# Reading a Nanobody Interface, One Change at a Time

Target, a Bacterial virulence domain-containing protein from Caulobacter (possibly one domain of it): MTARDRLAAALAILALIPPAADAASAPASRHQIPVASDKAGDTLAVFYSGDGGWAALDQGVSRYLADNGVPTLGVNSLSYFSTRRSADGAAQDLAEALRDYGDRWNRPNVVLIGYSFGAGALPAIVPRLPADARSRVSRVILIGTGSHGALRFHPTSWLNIPTPDTFRVRPALEALTGVKITCVYGDRERADICASLPDARIAKIRLKGDHHFNRDYATLGEAVLRASR
Starting binder, a nanobody: QVQLQESGGGLVQAGGSLRLSCAASGSFFSILRMGWYRQAPGKQRELVAAILKSGKKFYANSVKGRFTISRDNAANTVYLQMNSLKPEDTAVYYCNVLVLTREGIKDSYWGQGTQVTVSS

## The site

Everything reported here, structures and binding effects alike, was computed; nothing was measured, and whether any of these designs really binds is unknown. Residues are numbered sequentially along each chain, so binder numbers may differ from antibody numbering schemes.

The site combined helical residues of the target (Gly102, Asp103, Asp132, Arg134, Ser135, Arg136), strand residues (Asn109, Lys180) and loops around Asp42, Pro108, Val137 and Gly178. It offered acidic and basic side chains, exposed backbone, and a less polar patch at Pro108.

In the starting model, the binder's Phe58, in CDR2, lay against the target's Gly102, Asn106, Arg107 and Pro108. Nearby, the binder's Lys56 formed a salt bridge with the target's Asp103. In CDR3, the binder's Lys106 hydrogen-bonded through its side chain to the target's backbone at Arg134, Ser135, Val137 and Gly178. From the framework, Tyr37 and Leu47 met the target's Asp42.

In each trial, the parent sequence is the best design up to that point. The starting binder was the first parent.

## Trial 1: Gly104→Thr

This CDR3 change brought a large predicted loss, and the parent sequence was kept. Gly104 had only grazed the target's Gly178; Thr104 grazed Thr177 as well. The contacts therefore do not explain the result. One possible reason is that threonine, branched right beside the backbone, restricts the loop more than glycine does.

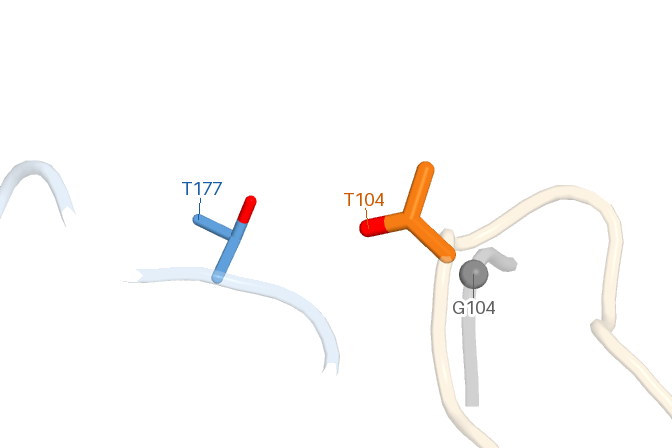
Gly104→Thr beside the target's Thr177, with the old side chain in gray, the new one in orange and target residues in blue. Only one of the repeated predictions is pictured each time, with dashes for its possible hydrogen bonds; the text goes by what most predictions agree on, which may be fewer bonds.

## Trial 2: Asp107→Glu

With this change in CDR3, predicted binding was stronger, and Glu107 was carried forward in a new parent sequence. Neither the old nor the new residue had a steady contact with the target. The change kept the negative charge and lengthened the side chain, but the modelled contacts did not show why that helped.

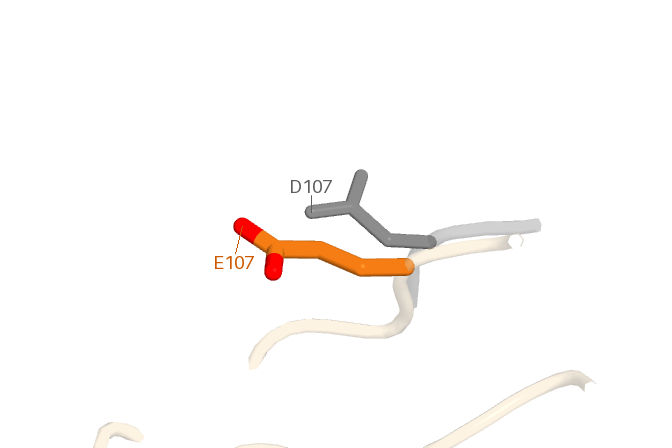
Asp107→Glu in CDR3, where no target residue is close enough to be drawn.

## Trial 3: Lys106→Pro

Predicted affinity was essentially unchanged, so the parent sequence stayed as it was. Lys106 had hydrogen-bonded to the target's backbone at Arg134, Val137 and Gly178 and rested on Ser135. Pro106 gave that up and lay against the target's Ser138, Gly178, Val179 and Lys180 instead. Elsewhere, the binder's Arg33 gained a hydrogen bond to the target's Asn109, while Leu32 lost Ser135 and Ser54 lost its hydrogen bond to Asp132. The gains and losses may simply have offset each other.

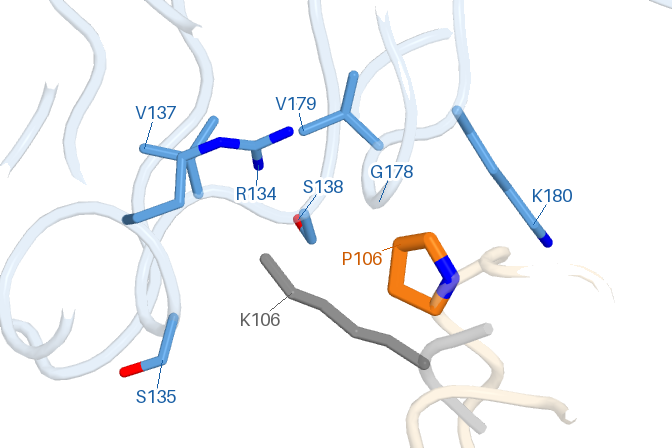
Lys106→Pro among the target's Arg134, Ser135, Val137, Ser138, Gly178, Val179 and Lys180.

## Trial 4: Leu32→Thr

This CDR1 variant is expected to be a weaker binder than the parent sequence, which was retained. Both Leu32 and Thr32 rested on the target's Ser135. The binder's Arg33 even gained a hydrogen bond to the target's Asn109, though Asn61 lost its own to Asn106. On balance, these contacts do not account for the loss.

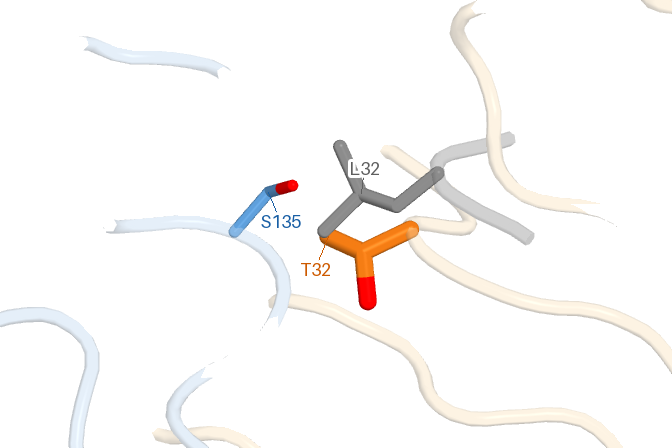
Leu32→Thr beside the target's Ser135.

## Trial 5: Ser54→Thr + Phe58→Tyr + Tyr59→Asn

Predicted affinity fell with these CDR2 changes, and none was kept. Ser54 had hydrogen-bonded to the target's Asp132, which Thr54 only grazed. Tyr58 stayed against the target's Gly102, Asn106, Arg107 and Pro108 but lost Phe58's contact with Arg136. Asn59 formed a hydrogen bond to Asn106 through its own backbone, where Tyr59 had made only slight contact. The lost contacts at 54 and 58 may have contributed, but this trial cannot separate the changes.

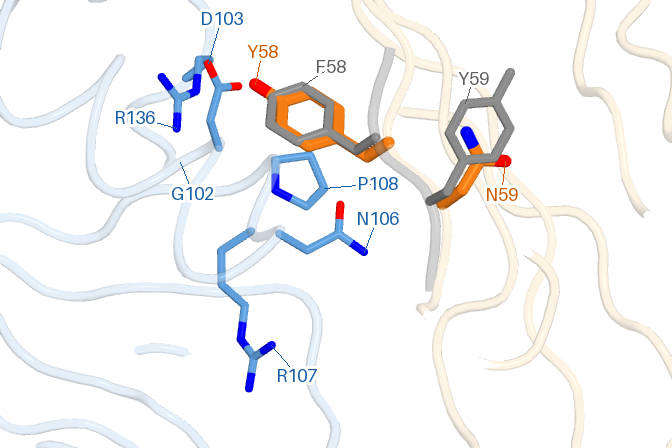
Phe58→Tyr and Tyr59→Asn near the target's Gly102, Asp103, Asn106, Arg107, Pro108 and Arg136.

## Trial 6: Ser54→Met + Lys106→Val

The pair is expected to be a much weaker binder, so the parent sequence was unchanged. Met54 lay against the target's Asp132 without the hydrogen bond Ser54 had made. Val106 lay against Ser138, Gly178 and Val179, without Lys106's hydrogen bonds to the backbone. Losing polar contacts at both places is a plausible cause. Yet Pro106 had also lost the lysine's bonds at no clear predicted cost, so that loss alone is a weak explanation.

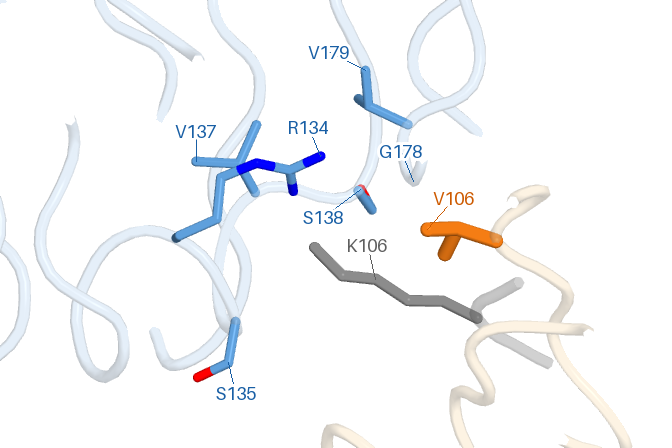
Lys106→Val near the target's Arg134, Ser135, Val137, Ser138, Gly178 and Val179.

## Trial 7: Arg33→Lys + Ser54→Asp + Phe58→Leu

A large predicted loss followed, and the parent sequence remained in place. The variant could not be placed on the target with confidence, so only the old contacts can be discussed. Arg33 had rested on the target's Pro108, Ser54 had hydrogen-bonded to Asp132, and Phe58 had covered Gly102, Asn106, Arg107, Pro108 and Arg136. Leucine is nonpolar like phenylalanine but lacks its broad aromatic ring, which may have mattered. The changes were not tested separately here.

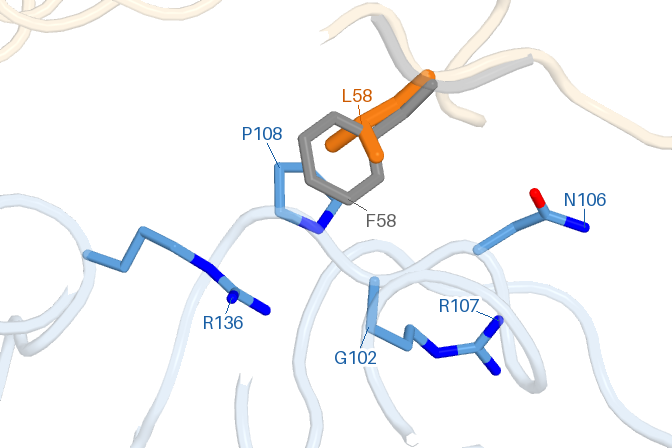
Phe58→Leu, laid onto the earlier design's pose, near the target's Gly102, Asn106, Arg107, Pro108 and Arg136.

## Trial 8: Lys106→Gln + Ser108→Gly

Together, these CDR3 changes made predicted binding much weaker, and neither was adopted. The binder shifted on the target, and Ser54 lost its hydrogen bond to Asp132. Gln106 made only marginal contacts where Lys106 had hydrogen-bonded to the backbone; its shorter side chain may have reached less well. Position 108 had no steady target contact before or after, and its share of the loss is unknown.

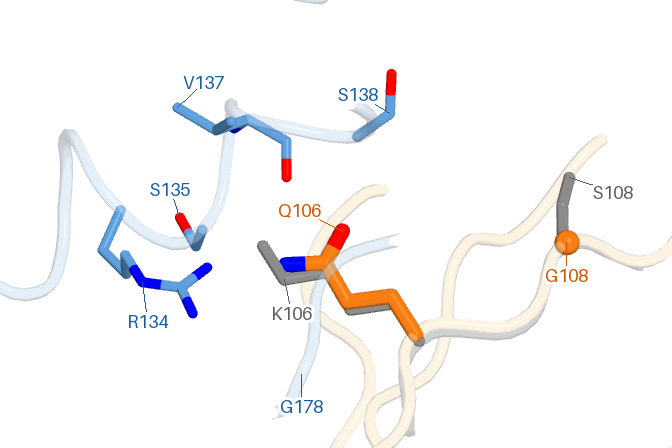
Lys106→Gln and Ser108→Gly near the target's Arg134, Ser135, Val137, Ser138 and Gly178.

## Trial 9: Ser54→Thr

On its own, this change lowered predicted affinity, and Ser54 stayed in the parent sequence. The hydrogen bond from Ser54 to the target's Asp132 was reduced to a slight touch by Thr54. Threonine keeps the hydroxyl group, so its extra bulk may have been the problem. The result also shows that this change could have supplied some of the loss in Trial 5.

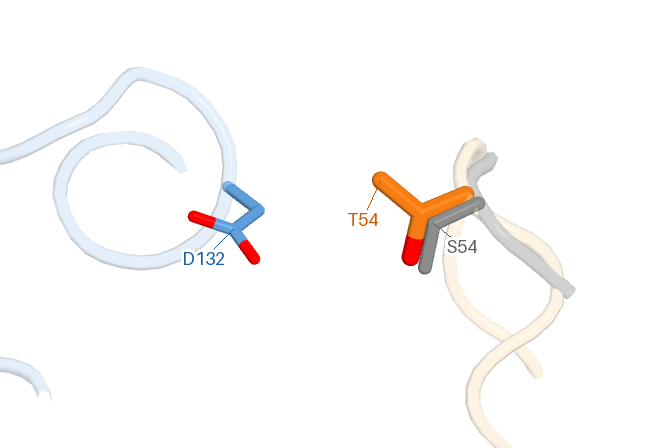
Ser54→Thr beside the target's Asp132.

## Trial 10: Ala50→Leu

The predicted loss was large for this single CDR2 change, and Ala50 was retained. Leu50 still lay against the target's Pro108, as alanine had. Around it, however, Arg33 lost its contact with Pro108, Ser54 lost its hydrogen bond to Asp132, and Asn61 lost its hydrogen bond to Asn106. A likely reading is that the larger side chain crowded its surroundings.

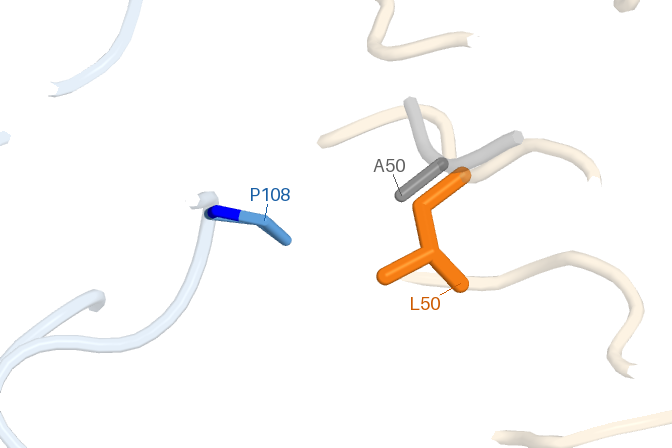
Ala50→Leu beside the target's Pro108.

## Trial 11: Leu52→Ile + Phe58→Asn

Predicted affinity dropped sharply, leaving the parent sequence unchanged. The model gave no trustworthy placement for this variant. In the parent, Leu52 had rested on the target's Arg136, and Phe58 had spread across Gly102, Asn106, Arg107, Pro108 and Arg136. Asparagine is smaller, polar and not aromatic, so it was probably a poor substitute at 58. The effect of Ile52 could not be isolated.

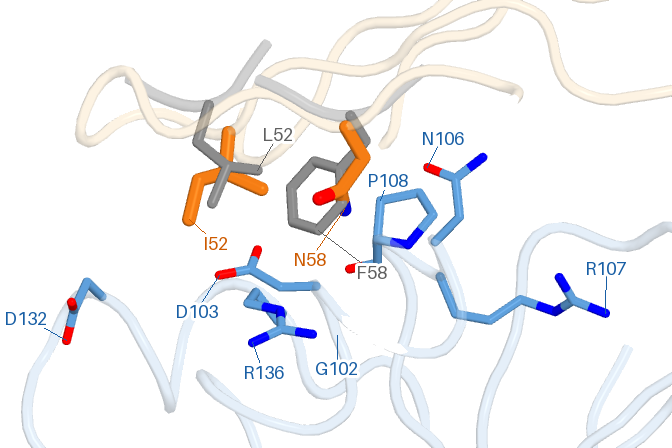
Phe58→Asn and Leu52→Ile near the target's Gly102, Asp103, Asn106, Arg107, Pro108, Asp132 and Arg136.

## Trial 12: Tyr59→His

Predicted binding was weaker with this CDR2 change, and Tyr59 was kept. His59 gained a hydrogen bond from its backbone to the target's Asn106, which Tyr59 had only brushed. In exchange, Arg33 lost its contact with Pro108, and Asn61 lost its hydrogen bond to Asn106. Those losses nearby may have outweighed the gain.

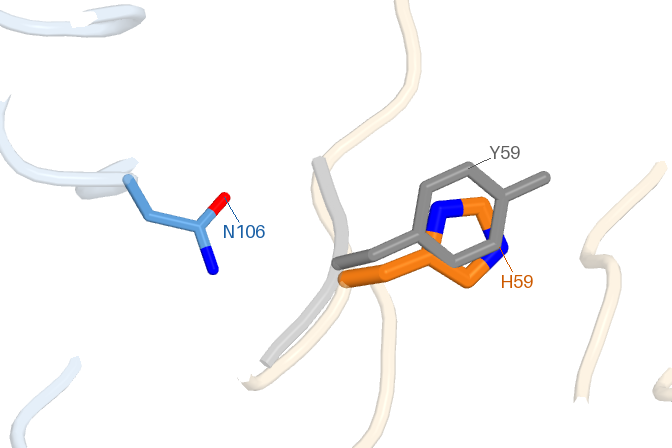
Tyr59→His beside the target's Asn106.

## Trial 13: Leu32→Asn + Ser54→Asp + Gly104→Leu

The combination is expected to be a stronger binder, and all its changes passed into the new parent sequence. Leu104 rested on the target's Thr177 and paired backbone to backbone with Gly178, where Gly104 had made only slight contact. Asn32 touched Ser135 less than Leu32 had, and Asp54 placed a negative charge near the target's Asp132, normally an unfavorable arrangement. Elsewhere, Arg33 gained a hydrogen bond to Asn109, and Ile105 reached Lys180. The larger side chain at 104 may have helped, but no single change can be credited.

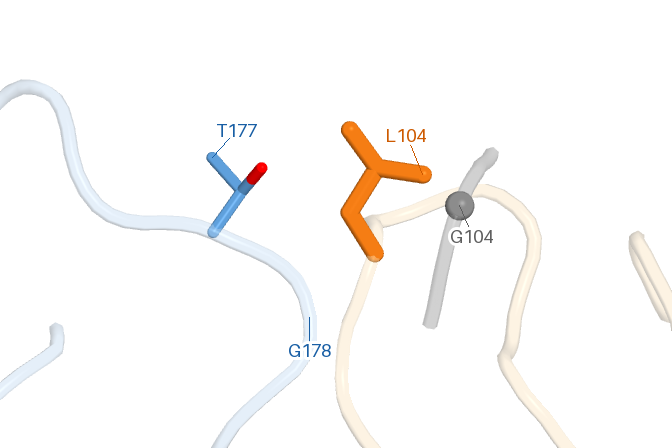
Gly104→Leu beside the target's Thr177 and Gly178.

## Trial 14: Arg33→His + Ala50→Met + Asp54→Glu

These changes made predicted binding much weaker, and the parent sequence was not altered. His33 kept the hydrogen bond to the target's Asn109 but lost arginine's contact with Pro108. Met50 still rested on Pro108, while Glu54 only grazed Asp132 and Ser135. In CDR3, Ile105 lost its contact with Lys180, and Glu107 lost a salt bridge to that same lysine. Crowding by the larger Met50 is one possible cause, though the trial does not isolate it.

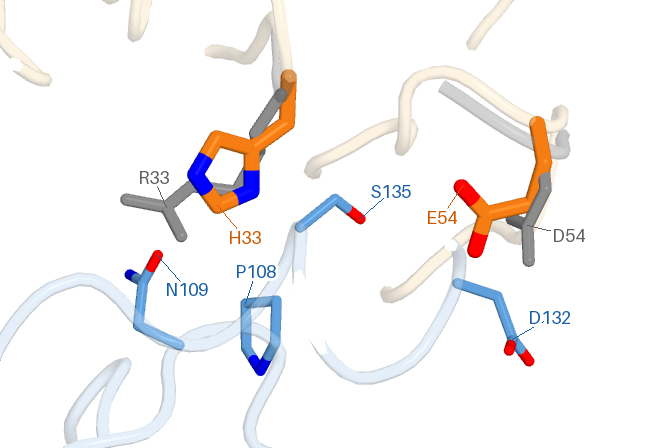
Arg33→His and Asp54→Glu near the target's Pro108, Asn109, Asp132 and Ser135.

## Trial 15: Phe58→Thr

This single change produced a large predicted loss, and Phe58 stayed. No reliable placement on the target was obtained. In the parent, Phe58 had lain against the target's Asn106, Arg107 and Pro108. Threonine is small and partly polar, and probably could not replace the surface that the aromatic ring covered.

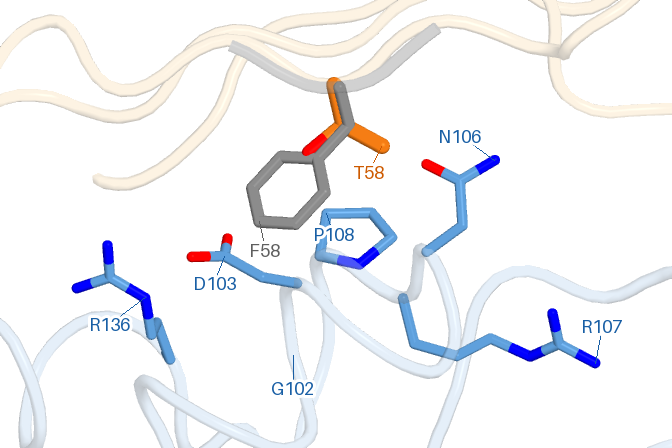
Phe58→Thr near the target's Gly102, Asp103, Asn106, Arg107, Pro108 and Arg136.

## Trial 16: Phe29→Leu + Ile105→Val

Predicted affinity rose, and both changes entered the parent sequence. Position 29, in CDR1, had no steady target contact before or after. In CDR3, Ile105 had rested on the target's Lys180, whereas the smaller Val105 lay against Val179. Glu107 now rested on Lys180, and Lys106 touched Ser135 without its former hydrogen bond to that residue's backbone. Contact between nonpolar Val105 and Val179 may have helped, but the contribution of Leu29 remains unknown.

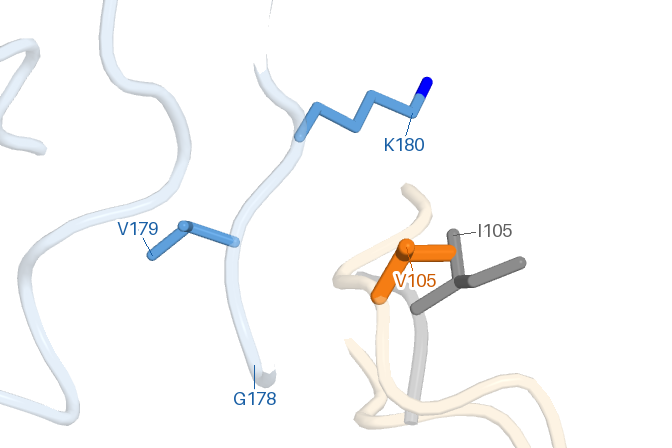
Ile105→Val near the target's Gly178, Val179 and Lys180.

## Trial 17: Arg33→Val + Leu52→Ile + Asp54→Lys

The outcome was a large predicted loss, and the parent sequence stood. Again, the variant had no dependable placement. Arg33 had hydrogen-bonded to the target's Asn109 and rested on Pro108, and Leu52 had rested on Arg136. Lys54 would put a positive charge near Asp132, but any such benefit did not rescue the combination. Valine's lack of a polar, charged group at 33 may have contributed.

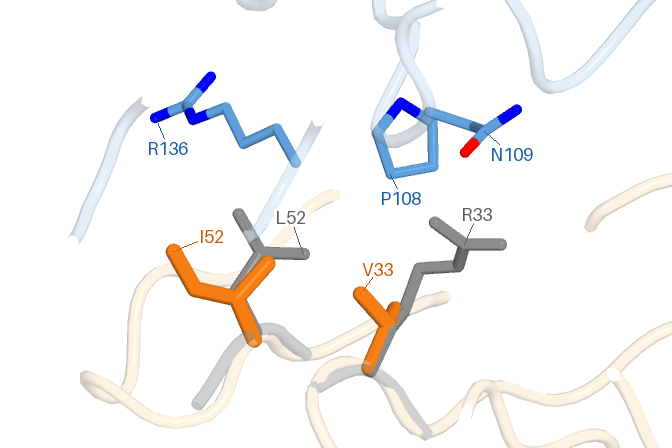
Arg33→Val and Leu52→Ile, laid onto the earlier design's pose, near the target's Pro108, Asn109 and Arg136.

## The final design

The best design overall was the parent sequence from Trial 16. It carried Phe29→Leu + Leu32→Asn + Ser54→Asp + Gly104→Leu + Ile105→Val + Asp107→Glu, and its predicted gain over the starting binder was large.

Final binder: QVQLQESGGGLVQAGGSLRLSCAASGSFLSINRMGWYRQAPGKQRELVAAILKDGKKFYANSVKGRFTISRDNAANTVYLQMNSLKPEDTAVYYCNVLVLTRELVKESYWGQGTQVTVSS

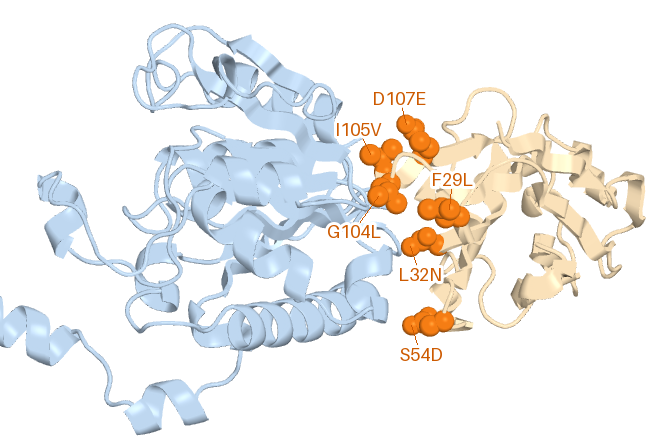
The whole final complex, with the target in pale blue, the binder in pale orange and the side chains that differ from the start as orange spheres.

## What this target wants from a binder

The predictions most clearly favor a phenylalanine at binder position 58, against the target's Asn106, Arg107 and Pro108. Threonine alone cost much, and every combination that replaced Phe58 also lost. Position 50 favors small alanine beside Pro108: leucine alone was costly, and methionine appeared in a losing combination. Arg33, touching Pro108 and Asn109, and Leu52, against Arg136, are best kept, although their replacements were tested only in combinations.

Position 54 faces the target's Asp132. Threonine was worse than serine there, while aspartate was accepted within a winning combination despite its like charge. That is no proof that aspartate itself helps. Tyr59 is preferable to histidine.

In CDR3, the predictions favor leucine over threonine at 104, valine at 105 against Val179, and glutamate at 107, where the final model shows a salt bridge to Lys180. Only the gain from Glu107 was seen in isolation. Lys106 suits the exposed backbone around Arg134, Val137 and Gly178; proline matched it, while valine and glutamine appeared only in losing pairs. At 32, threonine was unfavorable, and asparagine succeeded only in company.

Above all, the predictions advise against shrinking the aromatic contact at 58 or enlarging the side chain at 50.